Side-chain changes in a minibinder against a Lessievirus protein

The target was a putative transcriptional regulator from Lessievirus.

Target sequence, possibly a single domain: MTSNELRATLAELGWTQKRLAERLGVDPDTVSRWTNGRTGGTGTGSVPAYVAEYLRVVMLVVRFASNVSEQV

Starting binder sequence: SKKEVILALIEIMEGPVKDFIDTIKRIVDDVQGDDDDDDDDEAAEVAKIAERISSSAKEEFDEKASVILAKIS

The two are predicted to dock like this:
């Protein structure tokens, strides 16, 4: 998952970087580095695989809840 | 009925949540391996994050399902 994809995912969820950090239990600065592509000067904003998988399932749950709520 | 369809959809969504939890367990197992070296701190941090996000994903789903069930009750 690229930094651009991470930012797009958070925008779709309507989540702040702070909210993601709270859910993961990491420092908000860590999430900020992922979204900006800054990781100690290496130039590659590497989003961990477990973050990518977590956001995938969260997107499924949120989309499911939104779709079902419209029908109730 | 609409209520029965919604209940079935909730049950179907349990599969993807379980699959995520299983995937996270595999990721933790890969990081930890059978190591006894100096990476206990990193492995412990990854395991802590994994437990947190597994619980968070399940709680998020359970919470959203409960809200939906309350609306159709």
């Amino acid at each position: 998952m690229t930094s651009n994809e991470l930012r797009a995912t958070l925008a779709e969820l309507g989540w702040t970087q702070k909210r993601l950090a709270e859910r993961l239990g990491v420092d908000p600065d860590t999430v900020s580095r992922w979204t900006n592509g800054r990781t100690g000067g290496t130039g590659t904003g590497s989003v961990p695989a477990y973050v990518a998988e977590y956001l995938r399932v969260v997107m499924l749950v949120v989309r499911f809840a939104s779709n079902v709520s419209e029908q109730v | 009925s609409k209520k029965e369809v919604i209940l079935a959809l909730i049950e179907i969504m349990e599969g993807p949540v379980k699959d995520f939890i299983d995937t996270i367990k595999r990721i933790v197992d890969d990081v930890q391996g059978d190591d006894d070296d100096d990476d206990d701190d990193e492995a412990a941090e990854v395991a802590k994050i994994a437990e947190r996000i597994s619980s968070s994903a399940k709680e998020e789903f359970d919470e959203k399902a409960s809200v939906i069930l309350a609306k159709i009750s």

Every structure and binding outcome described here came from computation rather than experiment.

The first step put tyrosine in place of the binder's Met13, Ile27 and Arg52, and methionine in place of Phe61. Met13 had rested against target Leu60, Val61 and Phe64, Ile27 against target Tyr50, and Phe61 against target Val61. Arg52 had hydrogen-bonded to the backbone of target Glu22 and touched target Leu24 and Gly25. Together, the changes yielded a much looser predicted binder than the starting design, which remained the reference, the best design so far. No reliable complex emerged, so crowding by the new rings was only a conjecture.

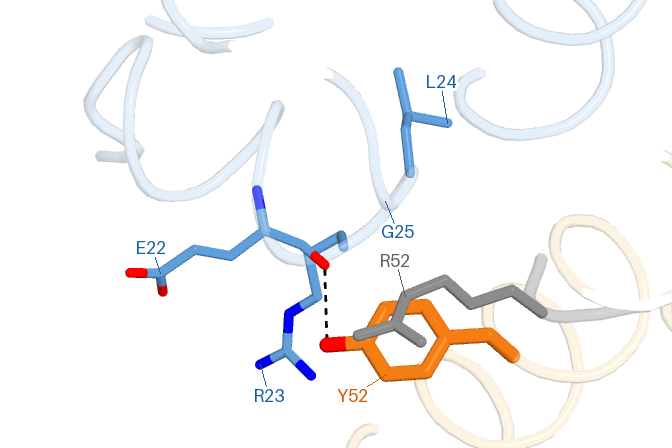
Tyrosine (orange) in place of binder Arg52 (gray), with target Glu22, Arg23, Leu24 and Gly25 (blue). Only one of the repeated predictions is pictured each time, with dashes for its possible hydrogen bonds; the text follows the consensus of the predictions, so the two can differ.

The second step, on the binder's second helix, put valine in place of Ile49, which had touched target Val26 and Tyr50, and leucine in place of Arg52, the partner of target Glu22. As a result, predicted affinity decreased. Val49 reached only target Tyr50, while Leu52 lost the backbone hydrogen bond and merely grazed the target. Both shorter side chains probably covered this surface less well.

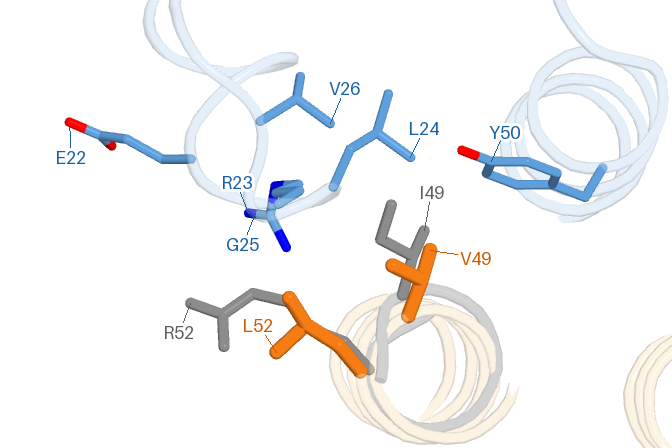
Leucine in place of binder Arg52 and valine in place of Ile49, with target Glu22 to Val26 and Tyr50.

Next came tryptophan in place of Val17, a first-helix residue that had brushed target Val57 and Val61. Compared with the reference, its predicted binding was judged far worse. The binder could not be placed with confidence; the site may have lacked room for so large a ring.

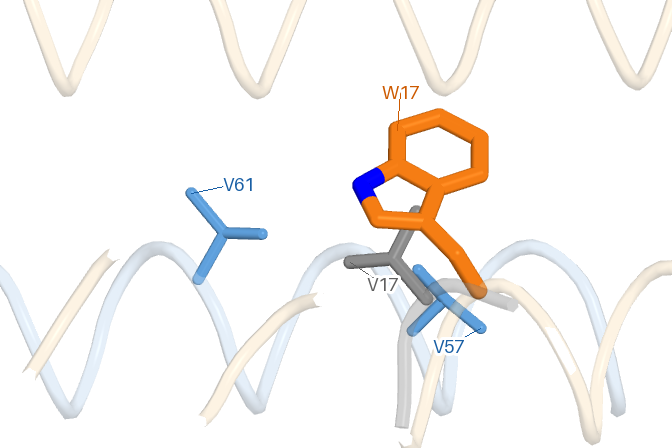
Tryptophan in place of binder Val17, with target Val57 and Val61.

The fourth step put leucine in place of Ile27, arginine in place of Lys48, alanine in place of Ile53 and aspartate in place of Ser56. Ile27 had touched target Tyr50, Lys48 had no lasting partner, Ile53 had met target Leu24, Tyr50 and Tyr54, and Ser56 had hydrogen-bonded to target Tyr54. Given these changes, binding was expected to improve, and the variant became the reference. Asp56 kept the hydrogen bond and added a salt bridge to target Arg23, while Arg48 bonded to the backbone of target Gly25, in a loop. Leu27 lay against target Ala49 and Tyr50, and Ala53 against target Tyr54 alone. The new polar pairings plausibly helped, although no single change could be credited.

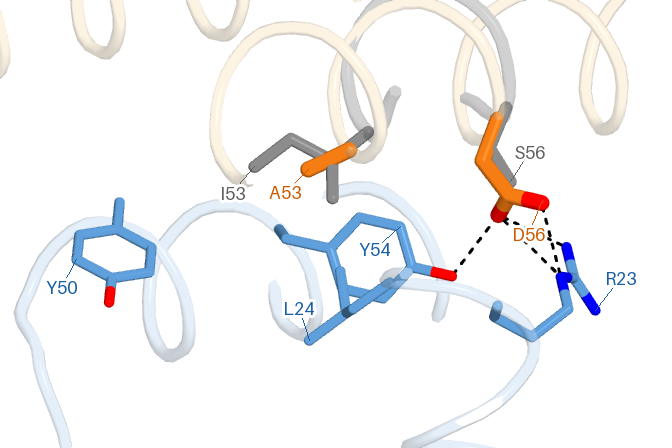
Alanine in place of binder Ile53 and aspartate in place of Ser56, with target Arg23, Leu24, Tyr50 and Tyr54.

The fifth step concerned Met13, still against target Leu60, Val61 and Phe64, and Ile68, against target Ala65 and Val68. With leucine in place of Met13 and valine in place of Ile68, modelled binding ended up much like that of the reference, which was retained. Leu13 met target Leu60 and Phe64, and Val68 met target Phe64 and Val68, suggesting that this hydrophobic face accepted similar nonpolar side chains.

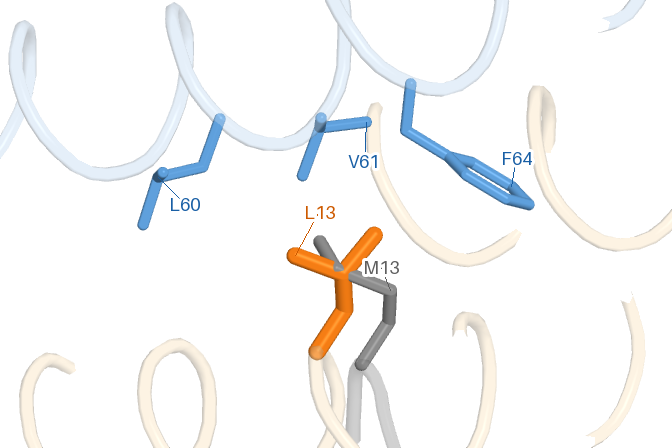
Leucine in place of binder Met13, with target Leu60, Val61 and Phe64.

The sixth step combined tryptophan in place of Met13, tyrosine in place of Val17 and Phe20, and threonine in place of Lys71. The first two had faced the patch around target Val61; Phe20 had touched target Glu53, Tyr54 and Val57, and Lys71 target Val72. In silico, the combination lowered affinity sharply. No dependable structure was available to explain this, though three enlarged side chains on one helix may have obstructed the fit.

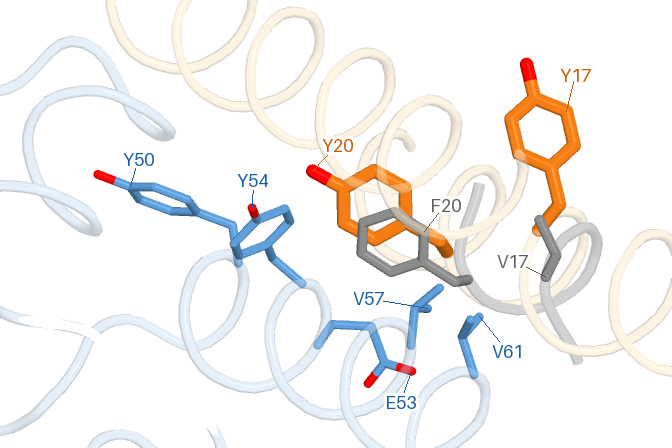
Tyrosine in place of binder Phe20 and Val17, with target Tyr50, Glu53, Tyr54, Val57 and Val61.

The seventh step put glutamine in place of Leu9, which had leaned on target Phe64 from the first helix. This yielded a tighter predicted binder and was carried forward. Gln9 hydrogen-bonded to target Gln71, while the binder's Phe61 and Ile68 picked up target Phe64, although some packing elsewhere lapsed. An amide, able to both donate and accept hydrogen bonds, apparently suited the polar edge of this patch.

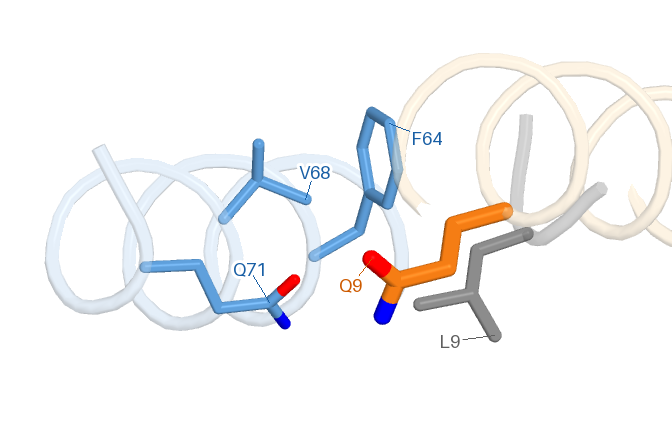
Glutamine in place of binder Leu9, with target Phe64, Val68 and Gln71.

The eighth step put tryptophan in place of Val46, a neighbour of target Tyr50, and glutamine in place of Asp56, which had engaged target Arg23 and Tyr54. Computed affinity fell steeply as a result. Gln56 hydrogen-bonded to target Arg23, but the salt bridge and the bond to target Tyr54 were gone. Trp46 still touched target Tyr50, whereas the binder's Leu27 no longer did. Lost charge and added bulk could each have contributed.

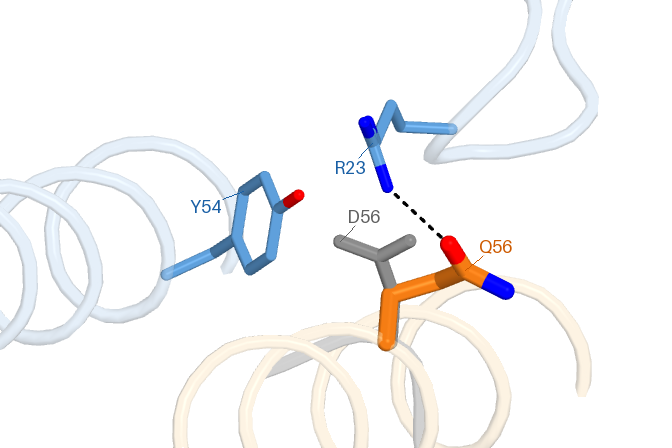
Glutamine in place of binder Asp56, with target Arg23 and Tyr54.

The ninth step brought tyrosine in place of Phe20, isoleucine in place of Leu27, glycine in place of Asp56 and aspartate in place of Lys71. Phe20 and Asp56 had both met target Tyr54, Leu27 had covered target Ala49 and Tyr50, and Lys71 had skimmed target Ser69 and Val72. Against the reference, modelled binding was judged far worse. Tyr20 left target Tyr54 and reached target Arg56 and Leu60, Ile27 added target Glu53, and Asp71 found no stable partner. Gly56 could form neither of the aspartate's polar bonds, and glycine tends to weaken helices, making it a plausible contributor.

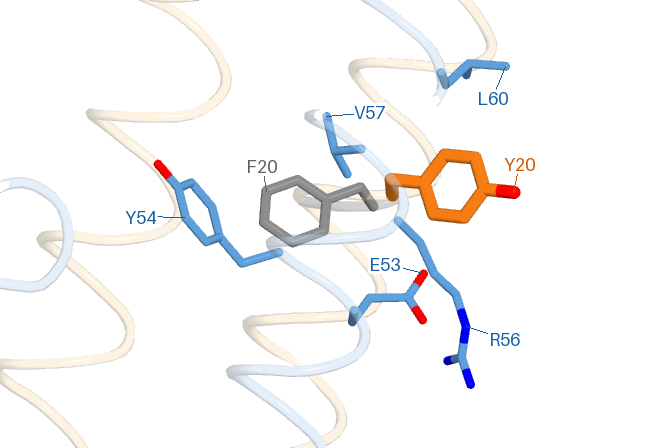
Tyrosine in place of binder Phe20, with target Glu53, Tyr54, Arg56, Val57 and Leu60.

The tenth step put serine in place of Met13, histidine in place of Ile49, arginine in place of Glu60 and leucine in place of Lys64. Their respective target partners had included Phe64, Val26, Arg23 (through a salt bridge) and Ala65. Given these changes, greatly diminished binding was expected. The binder's placement was uncertain, but serine offered little nonpolar surface, and Arg60 may have repelled target Arg23.

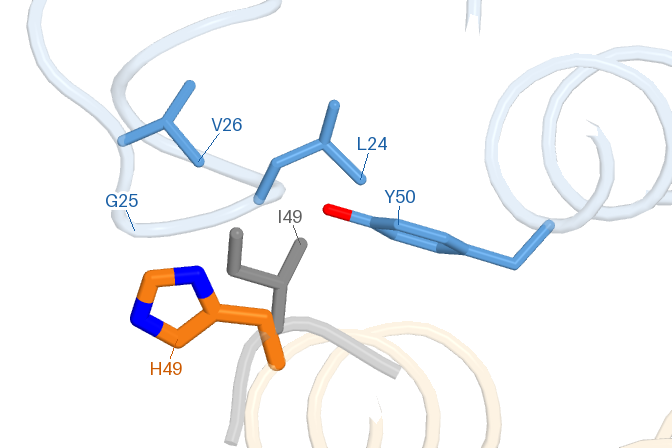
Histidine in place of binder Ile49, with target Leu24, Gly25, Val26 and Tyr50.

The eleventh step involved Arg48, bonded to the backbone of target Gly25, and Asp56, bonded to target Arg23 and Tyr54. With phenylalanine in place of Arg48 and glutamate in place of Asp56, the design ended up a much weaker predicted binder. Phe48 made no lasting contact, and Glu56 kept the salt bridge but not the hydrogen bond to target Tyr54. Binder Gln9 also lost its bond to target Gln71. Preserving the charge at position 56 thus seemed insufficient, although the loss of Arg48 could equally have been responsible.

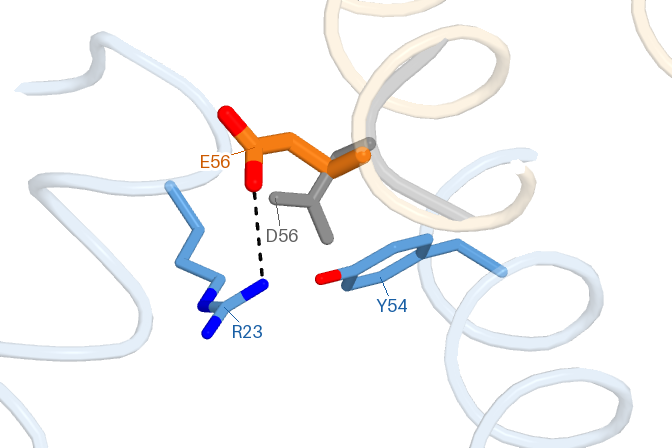
Glutamate in place of binder Asp56, with target Arg23 and Tyr54.

The twelfth step put leucine in place of Lys2, which had lain against target Gln71 and hydrogen-bonded to its backbone. In silico, affinity was essentially unaltered, and the change was not kept. Leu2 preserved the packing without the bond, suggesting that this bond at the tip of the first helix contributed little.

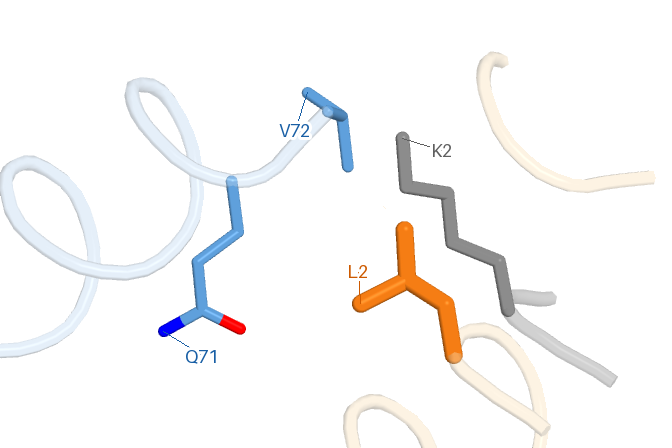
Leucine in place of binder Lys2, with target Gln71 and Val72.

The thirteenth step put arginine in place of Pro16, tryptophan in place of Arg48, glycine in place of Ala53 and glutamine in place of Glu60. Pro16 had grazed target Val57 and Leu60, and the others had engaged target Gly25, Tyr54 and Arg23, respectively. The set yielded a looser predicted binder. Arg16 rested on target Leu60 and Trp48 retained the backbone bond, but Gly53 scarcely reached the target, and Gln60 touched target Arg23 and Val58 without a salt bridge. Those losses, along with that of the Gln9 hydrogen bond, may have outweighed the new packing.

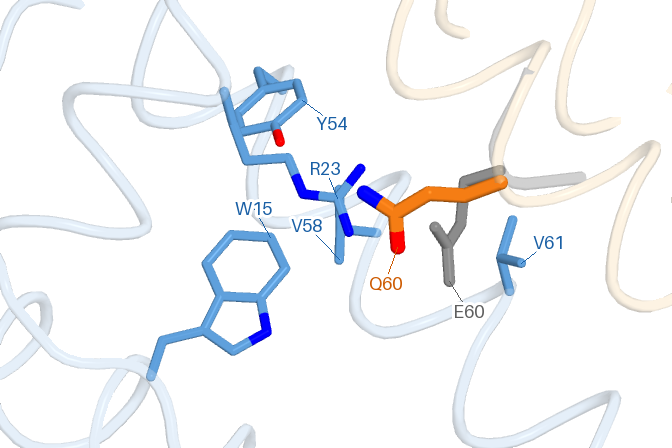
Glutamine in place of binder Glu60, with target Trp15, Arg23, Tyr54, Val58 and Val61.

The fourteenth step put lysine in place of Ile49, which had touched target Val26 and Tyr50, and isoleucine in place of Lys71, which had skimmed target Ser69 and Val72. Predicted affinity roughly held, and the reference stayed. Lys49 met the same partners, probably through its hydrocarbon stem, and Ile71 remained peripheral. Binder Arg48 lost its bond to target Gly25, which therefore seemed dispensable here.

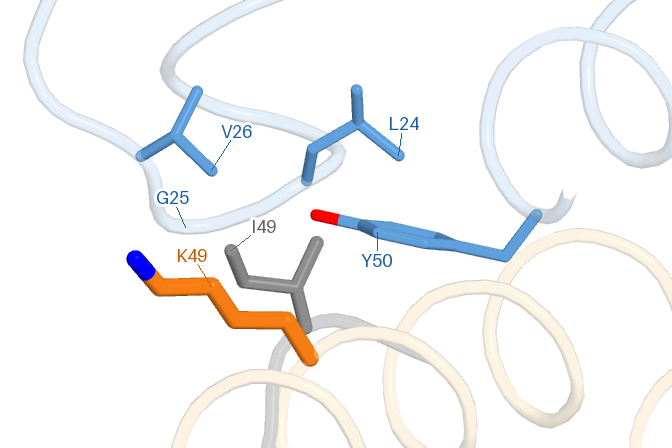
Lysine in place of binder Ile49, with target Leu24, Gly25, Val26 and Tyr50.

The fifteenth step combined leucine in place of Ile6, methionine in place of Val17 and Arg48, and glycine in place of Glu60. Ile6 had touched target Val68, Val17 had brushed target Val57 and Val61, and Arg48 and Glu60 had held target Gly25 and Arg23. Set against the reference, computed binding was judged far worse. No trustworthy arrangement was found, so the cause remained open, although glycine necessarily removed a salt bridge.

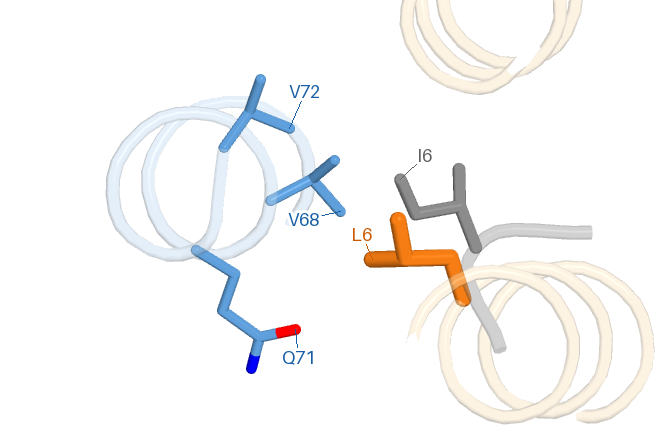
Leucine in place of binder Ile6, with target Val68, Gln71 and Val72.

The sixteenth step put arginine in place of Glu14, which had no consistent target partner, and threonine in place of Val46, which had touched target Tyr50. Given this pair, improved binding was expected, and the variant became the reference. Arg14 likewise lacked a partner, and Thr46 still touched target Tyr50. Elsewhere, binder Arg52 and Lys64 gained packing against target Arg23 and Val61, while binder Ile24 and Phe61 lost some. The contacts did not clearly explain the gain.

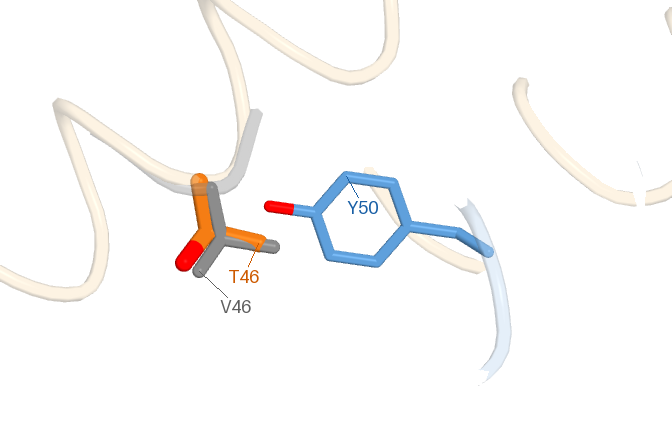
Threonine in place of binder Val46, with target Tyr50.

The seventeenth step concerned Glu60, paired with target Arg23, and Ile72, which had lightly touched target Val72. With glutamine in place of Glu60 and phenylalanine in place of Ile72, the design ended up a weaker predicted binder. Phe72 made no persistent contact. Gln60 lay against target Trp15, Arg23 and Val58 and hydrogen-bonded to target Tyr54, which may not have made up for the lost salt bridge.

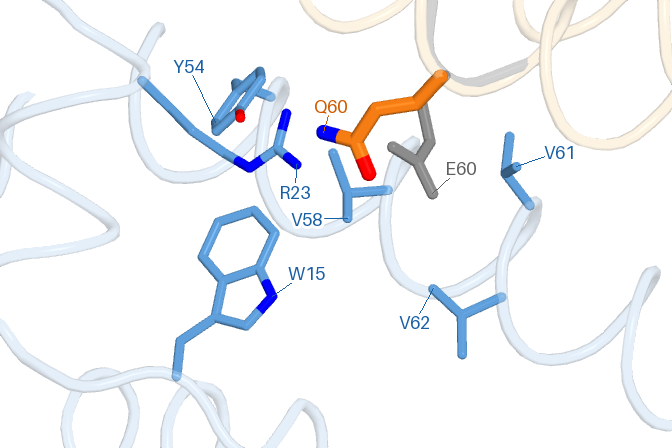
Glutamine in place of binder Glu60, with target Trp15, Arg23, Tyr54, Val58, Val61 and Val62.

The best design overall came from the sixteenth step and was predicted to bind far better than the starting design. It carried Gln9, Arg14, Leu27, Thr46, Arg48, Ala53 and Asp56.

Final binder sequence: SKKEVILAQIEIMRGPVKDFIDTIKRLVDDVQGDDDDDDDDEAAETARIAERASSDAKEEFDEKASVILAKIS

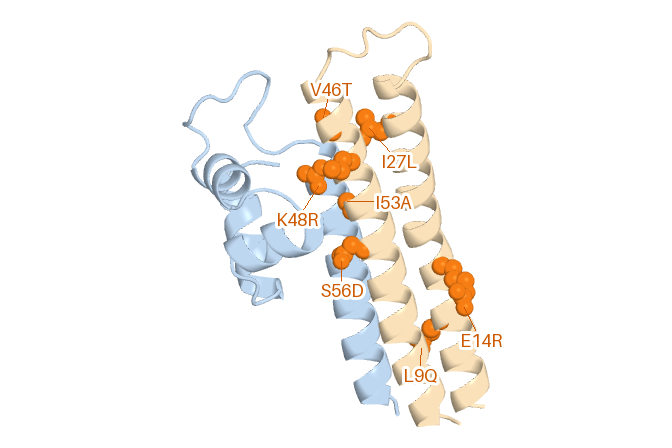
The whole final complex, with the target pale blue, the binder pale orange and the side chains that differed from the start as orange spheres.

The predictions favored a second helix that presented acidic side chains to target Arg23: Glu60, and Asp56, which also hydrogen-bonded to target Tyr54. Every variant that replaced either fared worse, though always alongside other changes. Nearby, the preferred design had a small Ala53 against target Tyr54 and used Arg48 and Arg52 as long hydrogen-bond donors to the target backbone at Gly25, Glu22 and Arg23.

Elsewhere the predictions favored mostly nonpolar cover: binder Leu27, Thr46 and Ile49 around target Tyr50, Phe20 against target Tyr54 and Val57, and Ile6, Ile10, Met13, Phe61 and Ile68 along the target helix from Leu60 to Val68. Glutamine at binder position 9 was the only gain isolated by a single change, although its hydrogen bond was not a steady feature of the final complex. Binder positions 2 and 71 appeared tolerant. The predictions disfavored tryptophan at position 17 and, less certainly, larger aromatics at 13 and 20, glycine within the second helix, and any loss or reversal of negative charge opposite target Arg23.